The target was an SH3 domain-containing protein from Pontibacillus.

Target sequence: MIFEVIKEHQSSQQEPIQLKVGDHVSFTDRLSGPEGWERWIYCYSDETKLEGWVPEQIIYKFKENQGVLMRDYVAKELDVKVGDKFQLIEELNGWIRGRLISSNEEGWLPKDYIEPSRE

Starting nanobody, numbered sequentially along its chain: QVQLQESGGGLVQAGGSLRLSCVASGRTFSDDLMVWFRQAPGKERKFVAAITSVGTSYAESVKGRFTISRDNAKNTVHLQMNSLKPEDTAVYYCHSQLGPMGRAYWGKGTQVTVSS

Predicted starting complex, target first:
């Protein structure tokens, strides 16, 4: 499904957390928010030594404060301008992952920055 | 250049109070998630408290004792720490995150030491 960008965005993250299925992570105690952040957990990757916020839904917790990734995850945002066309792949925790048609680059945008394209 | 600078740490007896401050500069942080983490020697950084424009969250170990607040006019976040315990001893770090995938900013930390 093709979407159109309705709000400009420039990514600010230079070294986002990158995880692959099966990667081992440790994390701090999960918290009940604040609002908009309840389904995000702060993780430390054993494999890459990177750290960052990860959707809790993609982590299988096998021990207190430890888990494995159930799928690949790269916390990369897209740089976009109003009018850009965006192919949706998935939605997670208010964010949309997809591909920018013009560049074939994949990444994340807030759900509110896009709307369905008329063509 | 974006910077976060913590202050207000020090030595305090158990049962006492401290108030930490984190002053942000380089841009407005009113829409950021602002977070206090702490790190005891030899341990991972642990979440303490967070605040956004619409709410707060606390680690279970500090709930009821610590209060996070923000002053957007001064671009500052505070952590009021009451009923301090020796296990609260750590370096406290201020952390800023605009969105889950936005650039993370970290302060250099301020030492809090709670003696029994």
């Amino acid at each position: 499904m093709i979407f159109e960008v309705i709000k400009e965005h420039q990514s600010s993250q230079q070294e986002p957390i990158q995880l692959k299925v099966g990667d081992h992570v440790s994390f701090t105690d999960r918290l009940s928010g604040p609002e908009g952040w309840e389904r995000w957990i702060y993780c430390y990757s054993d494999e890459t030594k990177l750290e960052g916020w990860v959707p809790e839904q993609i982590i299988y917790k096998f021990k207190e404060n430890q888990g494995v990734l159930m799928r690949d995850y790269v916390a990369k945002e897209l740089d976009v301008k109003v009018g850009d066309k965006f192919q949706l792949i998935e939605e997670l925790n208010g964010w949309i992952r997809g591909r920018l048609i013009s560049s074939n680059e994949e990444g994340w945008l807030p759900k509110d920055y896009i709307e369905p394209s008329r063509e | 250049q974006v910077q976060l600078q913590e202050s207000g740490g020090g030595l305090v007896q158990a049962g006492g109070s401290l108030r930490l401050s984190c002053v942000a500069s380089g841009r407005t942080f009113s829409d950021d998630l602002m977070v206090w983490f702490r790190q005891a020697p030899g341990k991972e950084r642990k979440f303490v408290a967070a605040i956004t424009s619409v709410g707060t969250s606390y680690a279970e170990s500090v709930k009821g004792r610590f209060t996070i607040s923000r002053d957007n006019a001064k671009n500052t976040v505070h952590l009021q720490m009451n009923s301090l315990k020796p296990e609260d001893t750590a370096v406290y770090y201020c952390h800023s995150q605009l969105g889950p995938m936005g650039r993370a900013y970290w302060g250099k930390g301020t030492q809090v030491t709670v003696s029994s």

All structures and outcomes here were computed, so every shift in binding is a prediction and not a measurement.

The first variant put serine in place of the binder's Met101, in CDR3, and predicted binding was weaker. The methionine had nestled among the target's Trp40, Tyr73, Ala75, Glu77, Trp95 and Trp108, with a backbone hydrogen bond to Gln13. With serine, the model could not place the binder reliably. A long, flexible, nonpolar side chain suits such an aromatic pocket, and a short polar one probably left it unfilled.

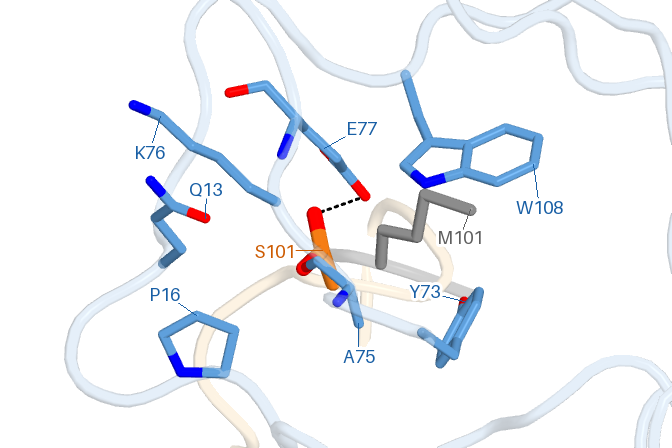
Serine in place of binder Met101 near target Tyr73, Glu77 and Trp108, with the old side chain gray, the new one orange and the target's residues blue. Throughout, dashed lines are the polar contacts of just the one model drawn; the text goes by what most predictions agree on, which may be fewer bonds.

Isoleucine in place of the binder's Pro100, one position earlier, was predicted to be harmful. Proline had rested against the target's Trp37, Trp40 and Trp95, whereas the variant had no dependable bound structure. Proline's compact ring sits well against aromatic faces and restrains the backbone, and isoleucine may have sacrificed both advantages.

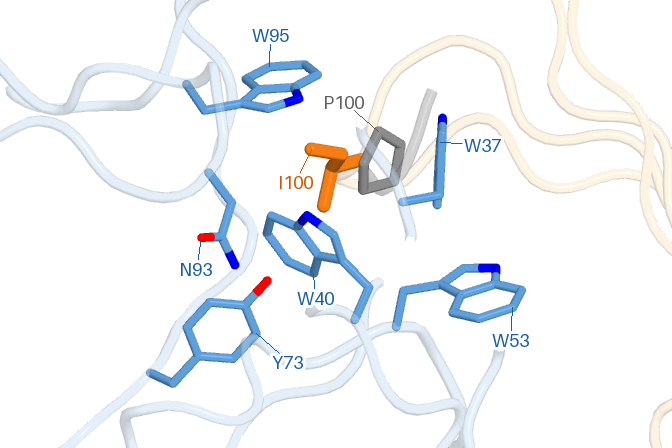
Isoleucine in place of binder Pro100, with target Trp37, Trp40 and Trp95.

Three binder changes came together next: tyrosine in place of Leu33 in CDR1, glutamate in place of Ser57 in CDR2, and glycine in place of Met101. This variant was far less likely to bind, by the model. Leu33 had contacted the target's Pro34, Trp37 and Trp53, Ser57 had hydrogen-bonded to the backbone of target Gly33, and Met101 had filled the aromatic pocket. The new arrangement was too uncertain to read. Emptying the pocket was a plausible cause, but the three effects could not be separated.

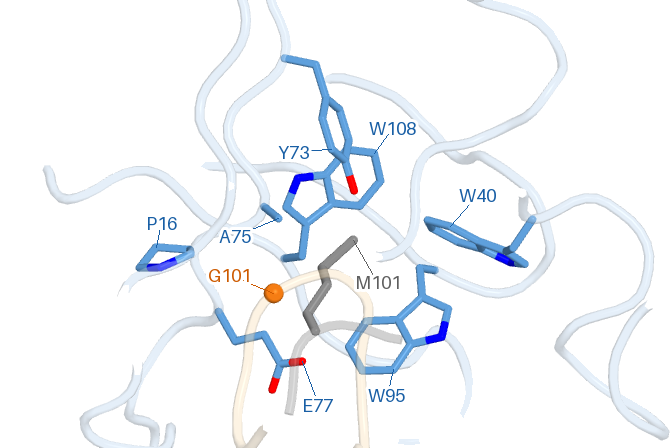
Glycine in place of binder Met101, with target Trp40, Tyr73, Trp95 and Trp108.

With serine in place of the binder's Gly102, in CDR3, predicted binding was improved. Glycine had only grazed the target's Ser12, Gln13 and Glu77. Serine formed a hydrogen bond to Glu77 and a backbone hydrogen bond to Gln14, plausibly a good use of a small hydroxyl at this polar edge. Elsewhere, binder Phe47 gained a backbone hydrogen bond to target Thr28, while binder Gln97 stopped leaning on target Trp53. This variant became the template.

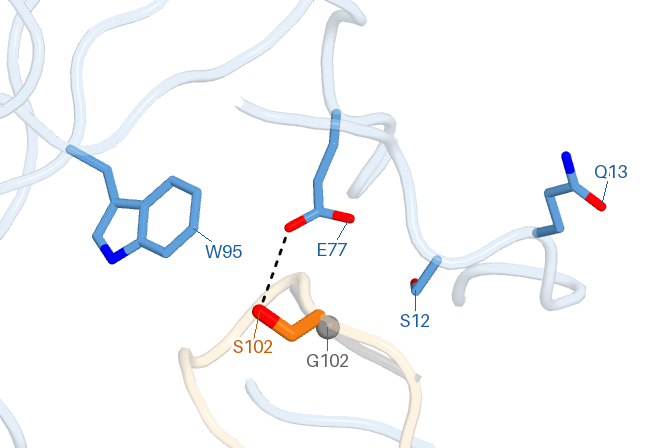
Serine in place of binder Gly102, with target Ser12, Gln13 and Glu77.

The next variant carried phenylalanine in place of Val35 in the binder's CDR1, with methionine in place of both His95 and Gln97 in CDR3. It was far inferior by the score. Val35 and His95 had made only slight contact around the target's Trp53, but Gln97 had hydrogen-bonded to that tryptophan and lain against target Trp37. No trustworthy complex emerged. Crowding around Trp53 or loss of the hydrogen bond could have been responsible.

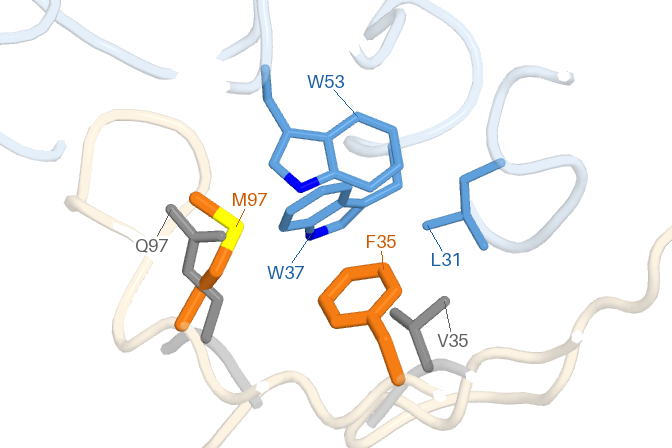
Methionine in place of binder Gln97 and phenylalanine in place of Val35, with target Leu31, Trp37 and Trp53.

Threonine in place of the binder's Gly99, in CDR3, was predicted to be helpful. Glycine had scarcely reached the target's Trp37 and Trp95, while threonine settled against Trp95. A modest side chain probably supplied missing contact and may also have steadied the loop. The change joined Ser102 in the template.

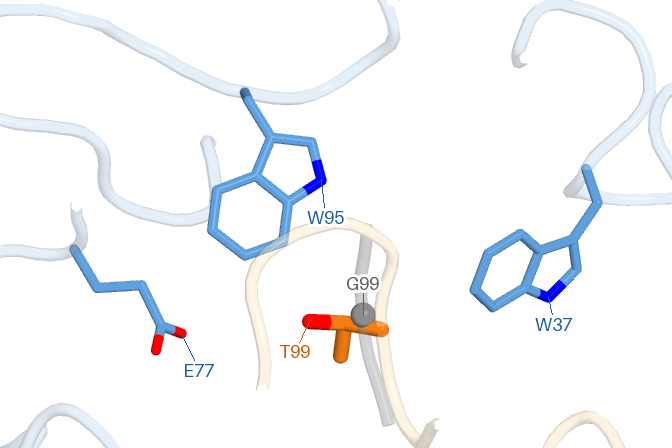
Threonine in place of binder Gly99, with target Trp37, Glu77 and Trp95.

At the same binder position, isoleucine in place of Thr99 made predicted binding much weaker. Isoleucine still met the target's Trp95, but binder Leu33 lost contact with target Pro34, and binder Met101 with target Glu77. These losses did not fully explain so large a drop. Both side chains branch next to the backbone, so isoleucine's extra bulk or its lack of a hydroxyl may have mattered.

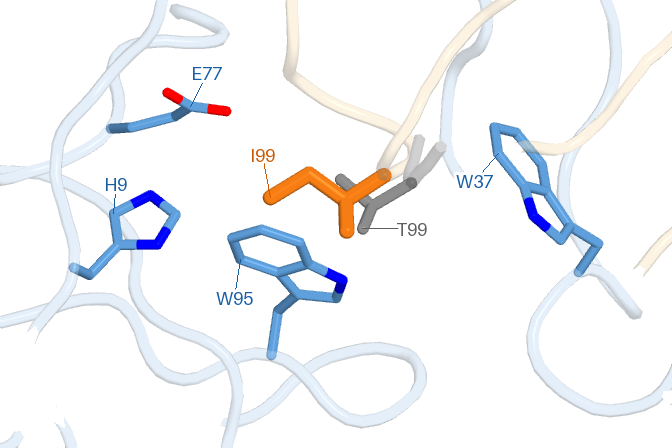
Isoleucine in place of binder Thr99, with target Trp37, Glu77 and Trp95.

Asparagine in place of Thr52 and arginine in place of Val54, both in the binder's CDR2, were combined with phenylalanine in place of its His95. The result was superior by the score. Thr52 had touched the target's Pro34, and Val54 had just brushed Glu35. Now Asn52 hydrogen-bonded to the backbone of Glu35, Arg54 did so to the backbone of Pro34, and both lay against Glu35. Binder Phe95 met the target's Tyr42 and Trp53, where histidine had hardly engaged.

Around them, binder Leu33 traded target Pro34 for Glu35, binder Ala50 reached target Leu31, and binder Ser57 gained a backbone hydrogen bond to Glu35. Polar groups facing exposed loop backbone and a nonpolar ring facing aromatic strand residues both made chemical sense, though no single change could be credited. All three entered the template.

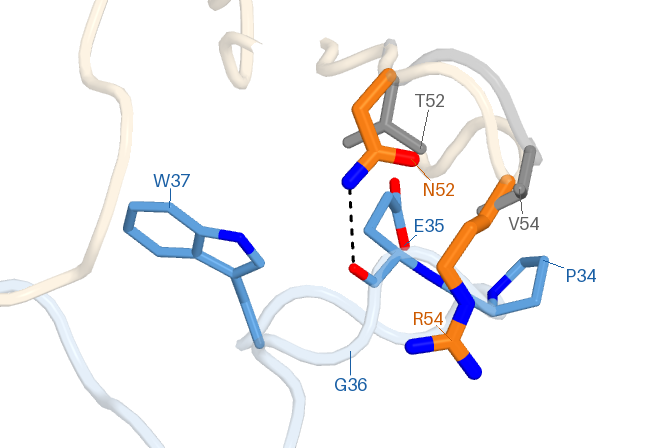
Asparagine in place of binder Thr52 and arginine in place of Val54, with target Pro34, Glu35 and Trp37.

Predicted binding was reduced when the binder took isoleucine in place of Leu33, glycine in place of Arg54 and phenylalanine in place of Thr99. Leucine had spanned the target's Leu31, Glu35, Trp37 and Trp53, whereas isoleucine reached only Pro34 and Trp37. Glycine gave up arginine's hydrogen bond to the target loop, and binder Asn52 and Ser57 also lost contacts with Glu35. Phenylalanine kept target Trp95 and added Pro110, but this and other new contacts apparently did not compensate.

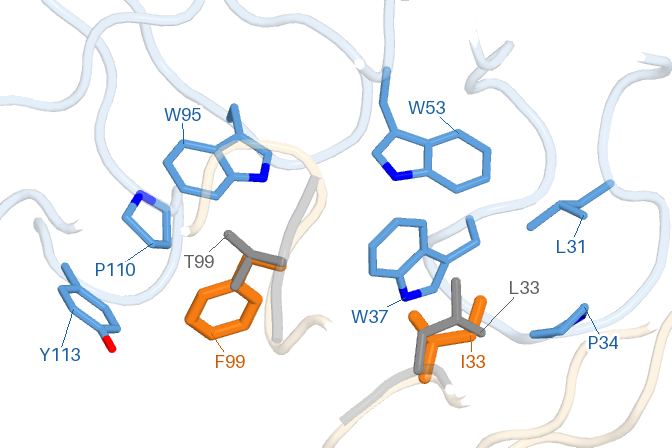
Isoleucine in place of binder Leu33 and phenylalanine in place of Thr99, with target Pro34, Trp37, Trp95 and Pro110.

Leucine in place of the binder's Pro100 left it less likely to bind, by the model. In this template proline touched the target's Trp37, Trp40 and Trp53, and leucine kept these while adding Trp95. However, binder Leu33 slid off target Leu31, Glu35 and Trp53 and onto Pro34. As with isoleucine here, a larger and less constrained residue may have disturbed the seating of the binder.

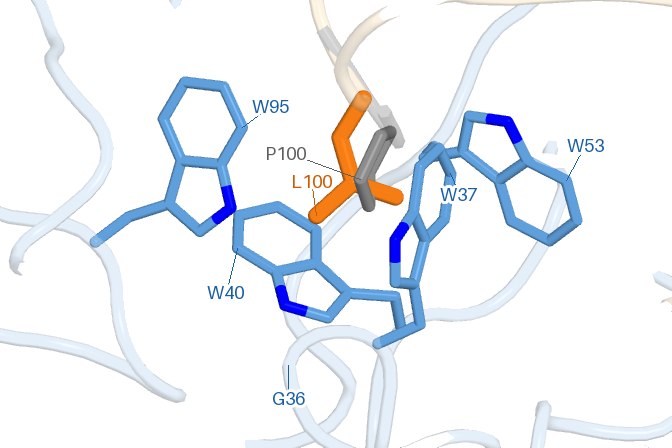
Leucine in place of binder Pro100, with target Trp37, Trp40, Trp53 and Trp95.

Lysine in place of the binder's Met101 was inferior by the score. It retained contact with the target's Glu77, Trp95 and Trp108, hydrogen-bonded to Tyr73 and made a backbone hydrogen bond to Gln14, but it no longer touched Trp40 or Ala75. Binder Leu33 shifted as in the previous variant, and binder Arg54 gained a salt bridge to target Glu35. Lysine has methionine's reach, but the new polar bonds probably did not repay the cost of a charge in a largely nonpolar pocket.

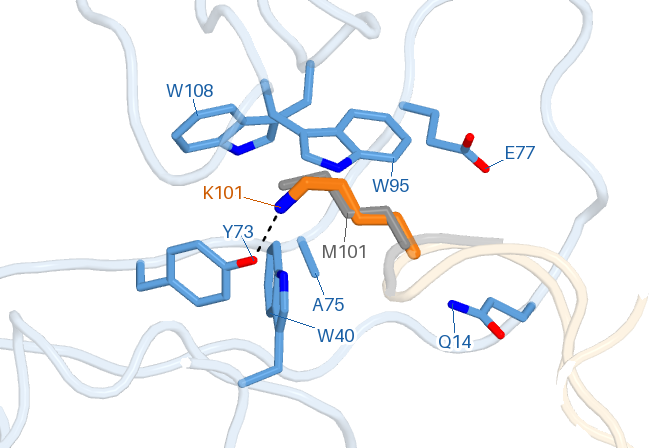
Lysine in place of binder Met101, with target Gln14, Tyr73, Glu77, Trp95 and Trp108.

Aspartate in place of the binder's Asn52 left predicted binding essentially unchanged. It kept the hydrogen bond to the backbone of target Glu35 and leaned on Pro34 instead of Glu35. Binder Arg54 exchanged its bond to the Pro34 backbone for a salt bridge with Glu35, and binder Ser57 switched its hydrogen bonding from Glu35 to target Ser32. The loop seemed to accept either polar arrangement, and the template kept asparagine.

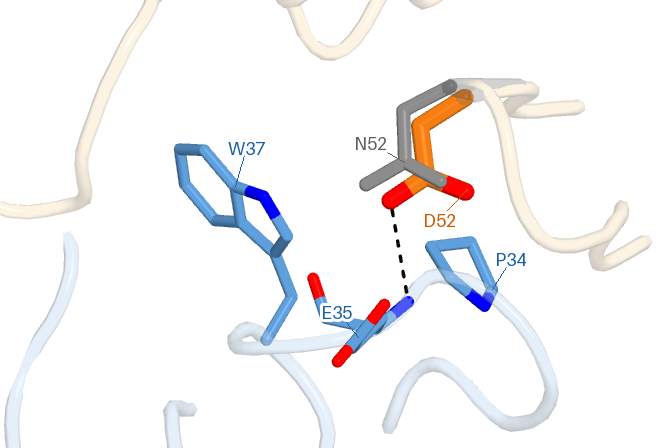
Aspartate in place of binder Asn52, with target Pro34, Glu35 and Trp37.

Tryptophan in place of the binder's Leu33 was predicted to be very harmful. The larger ring still touched the target's Leu31 and Trp37 but lost Glu35 and Trp53. Binder Asn52 and Arg54 also lost their hydrogen bonds to the backbone of target Glu35 and Pro34. The bulk probably pushed that loop and CDR2 out of register.

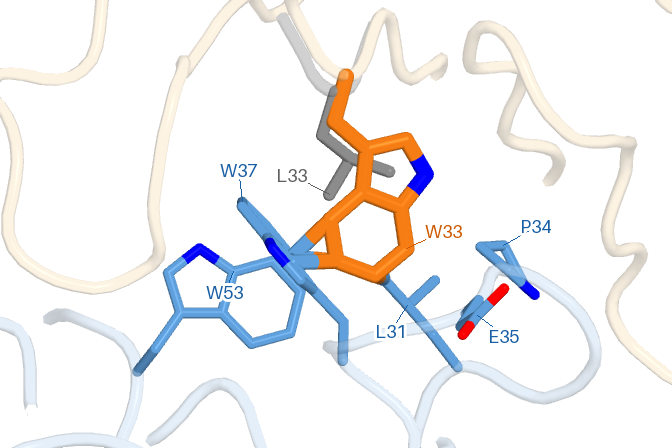
Tryptophan in place of binder Leu33, with target Leu31, Glu35, Trp37 and Trp53.

Glycine in place of the binder's Ser102, restoring the original residue, was predicted to be harmless. In this template serine was only skimming the target's Ser12 and Glu77, without its earlier hydrogen bonds, and glycine made similarly faint contact. Binder Ser57 gained bonds to the backbone of target Ser32 and Gly33. Serine stayed in the template, although its benefit seemed to depend on the rest of the interface.

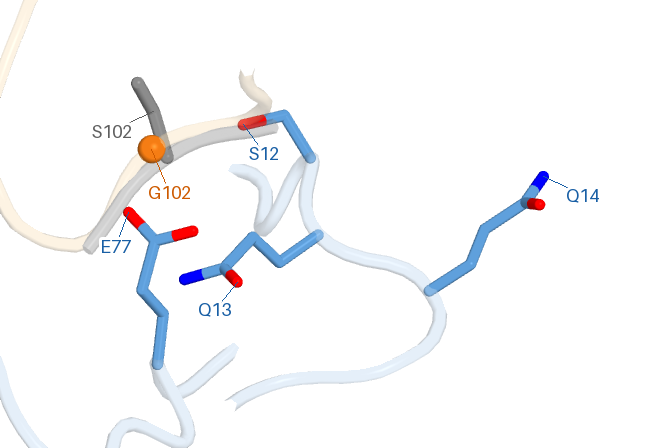
Glycine in place of binder Ser102, with target Ser12, Gln13 and Glu77.

Another variant gave the binder tyrosine in place of Leu33, tryptophan in place of Arg54 and isoleucine in place of Leu98, in CDR3. Predicted binding was greatly reduced. Tyrosine touched the target's Leu31, Pro34 and Trp37 but missed Glu35 and Trp53. Tryptophan hardly reached the target loop, and the backbone bonds from binder positions 52 and 54 disappeared. Position 98 stayed marginal beside target Trp37. The pattern resembled that of tryptophan at position 33, although the blame could not be apportioned.

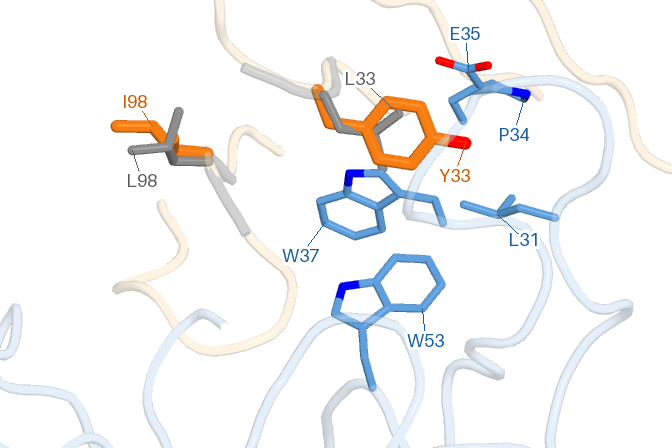
Tyrosine in place of binder Leu33 and isoleucine in place of Leu98, with target Leu31, Pro34, Trp37 and Trp53.

With lysine in place of Thr56, in the binder's CDR2, the design was about as likely to bind, by the model. Both residues stayed at the fringe of the target's Gly33, Pro34 and Glu35. Lysine formed no salt bridge with the glutamate, and binder Arg54 lost its bond to the Pro34 backbone at no evident cost. The template retained threonine.

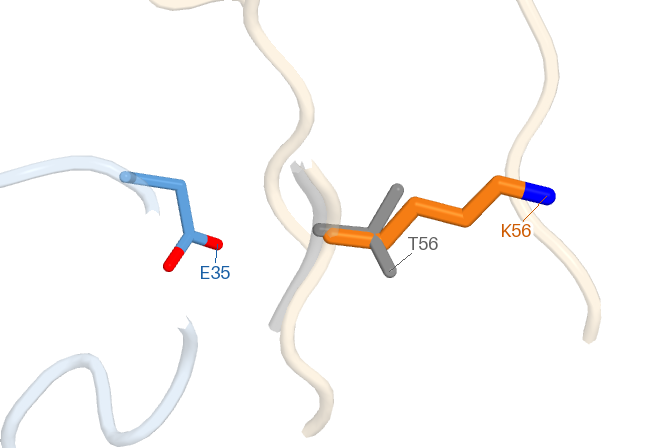
Lysine in place of binder Thr56, with target Glu35.

The opposite charge, aspartate in place of the binder's Thr56, likewise made little difference to predicted binding and was not carried forward. Contact with the same target residues remained faint. Tolerance of either charge suggested that this side chain faced mostly solvent.

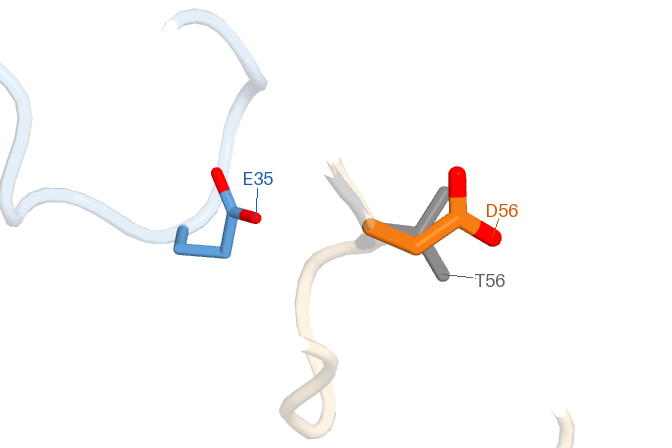
Aspartate in place of binder Thr56, with target Glu35.

Tryptophan in place of Leu33, asparagine in place of Arg54 and alanine in place of Pro100 together gave a binder that was far inferior by the score. The original residues had engaged the target's loop from Leu31 to Trp37, along with Trp40 and Trp53, but the variant's position on the target was too uncertain to assign contacts. Tryptophan at position 33 had been very unfavorable alone and may have sufficed, leaving the other changes unjudged.

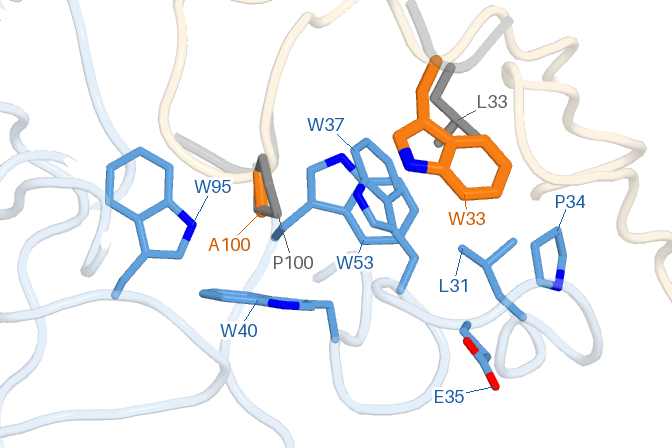
Alanine in place of binder Pro100 and tryptophan in place of Leu33, with target Leu31, Trp37, Trp40 and Trp53.

The best design overall was the template carrying Asn52, Arg54, Phe95, Thr99 and Ser102. Its predicted binding was far stronger than that of the starting nanobody, and its interface was modelled with confidence.

Final sequence: QVQLQESGGGLVQAGGSLRLSCVASGRTFSDDLMVWFRQAPGKERKFVAAINSRGTSYAESVKGRFTISRDNAKNTVHLQMNSLKPEDTAVYYCFSQLTPMSRAYWGKGTQVTVSS

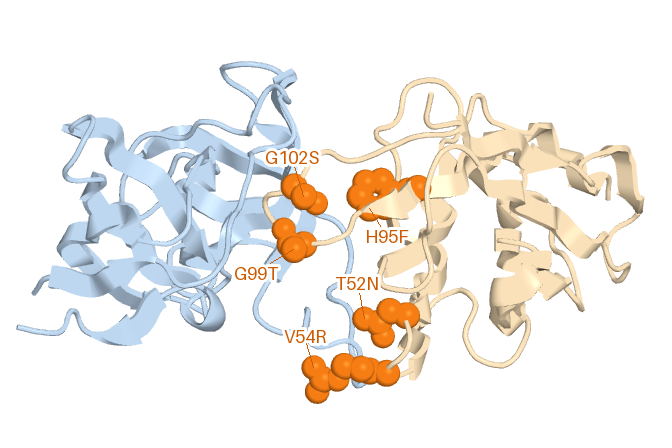
The whole final complex, with the target pale blue, the binder pale orange and the side chains that differ from the start as orange spheres.

For this target, the predictions favored a closely fitted CDR3 against a tryptophan-rich surface. The binder did best with long, uncharged Met101 in the pocket lined by target Trp40, Tyr73, Trp95 and Trp108, compact Pro100 beside it, and small Thr99 against target Trp95. Medium-sized, aliphatic Leu33 suited the space among target Leu31, Trp37 and Trp53. Binder Phe95 against target Tyr42 and Trp53, with polar Asn52 and Arg54 at the backbone of target Pro34 and Glu35, was favored as a set, and aspartate served about equally at position 52. Binder positions 56 and 102 were forgiving in the final template.

Other binder contacts were present in the final model but never tested alone. Gln97 hydrogen-bonded to target Trp53, and Arg103 bonded through its backbone to target Ser12. In the framework, Phe37 and Trp106 met target Tyr42, Phe47 lay along target Thr28, Asp29 and Leu31, and Arg45 formed a salt bridge with target Glu51. Binder Glu44 hydrogen-bonded to target Ser26, though close to the like charge of Asp46.

The predictions argued against a large aromatic at binder position 33, bulkier nonpolar residues at 99 and 100, and a short or positively charged side chain at 101. They favored a residue's fit with the whole interface over extra contacts of its own.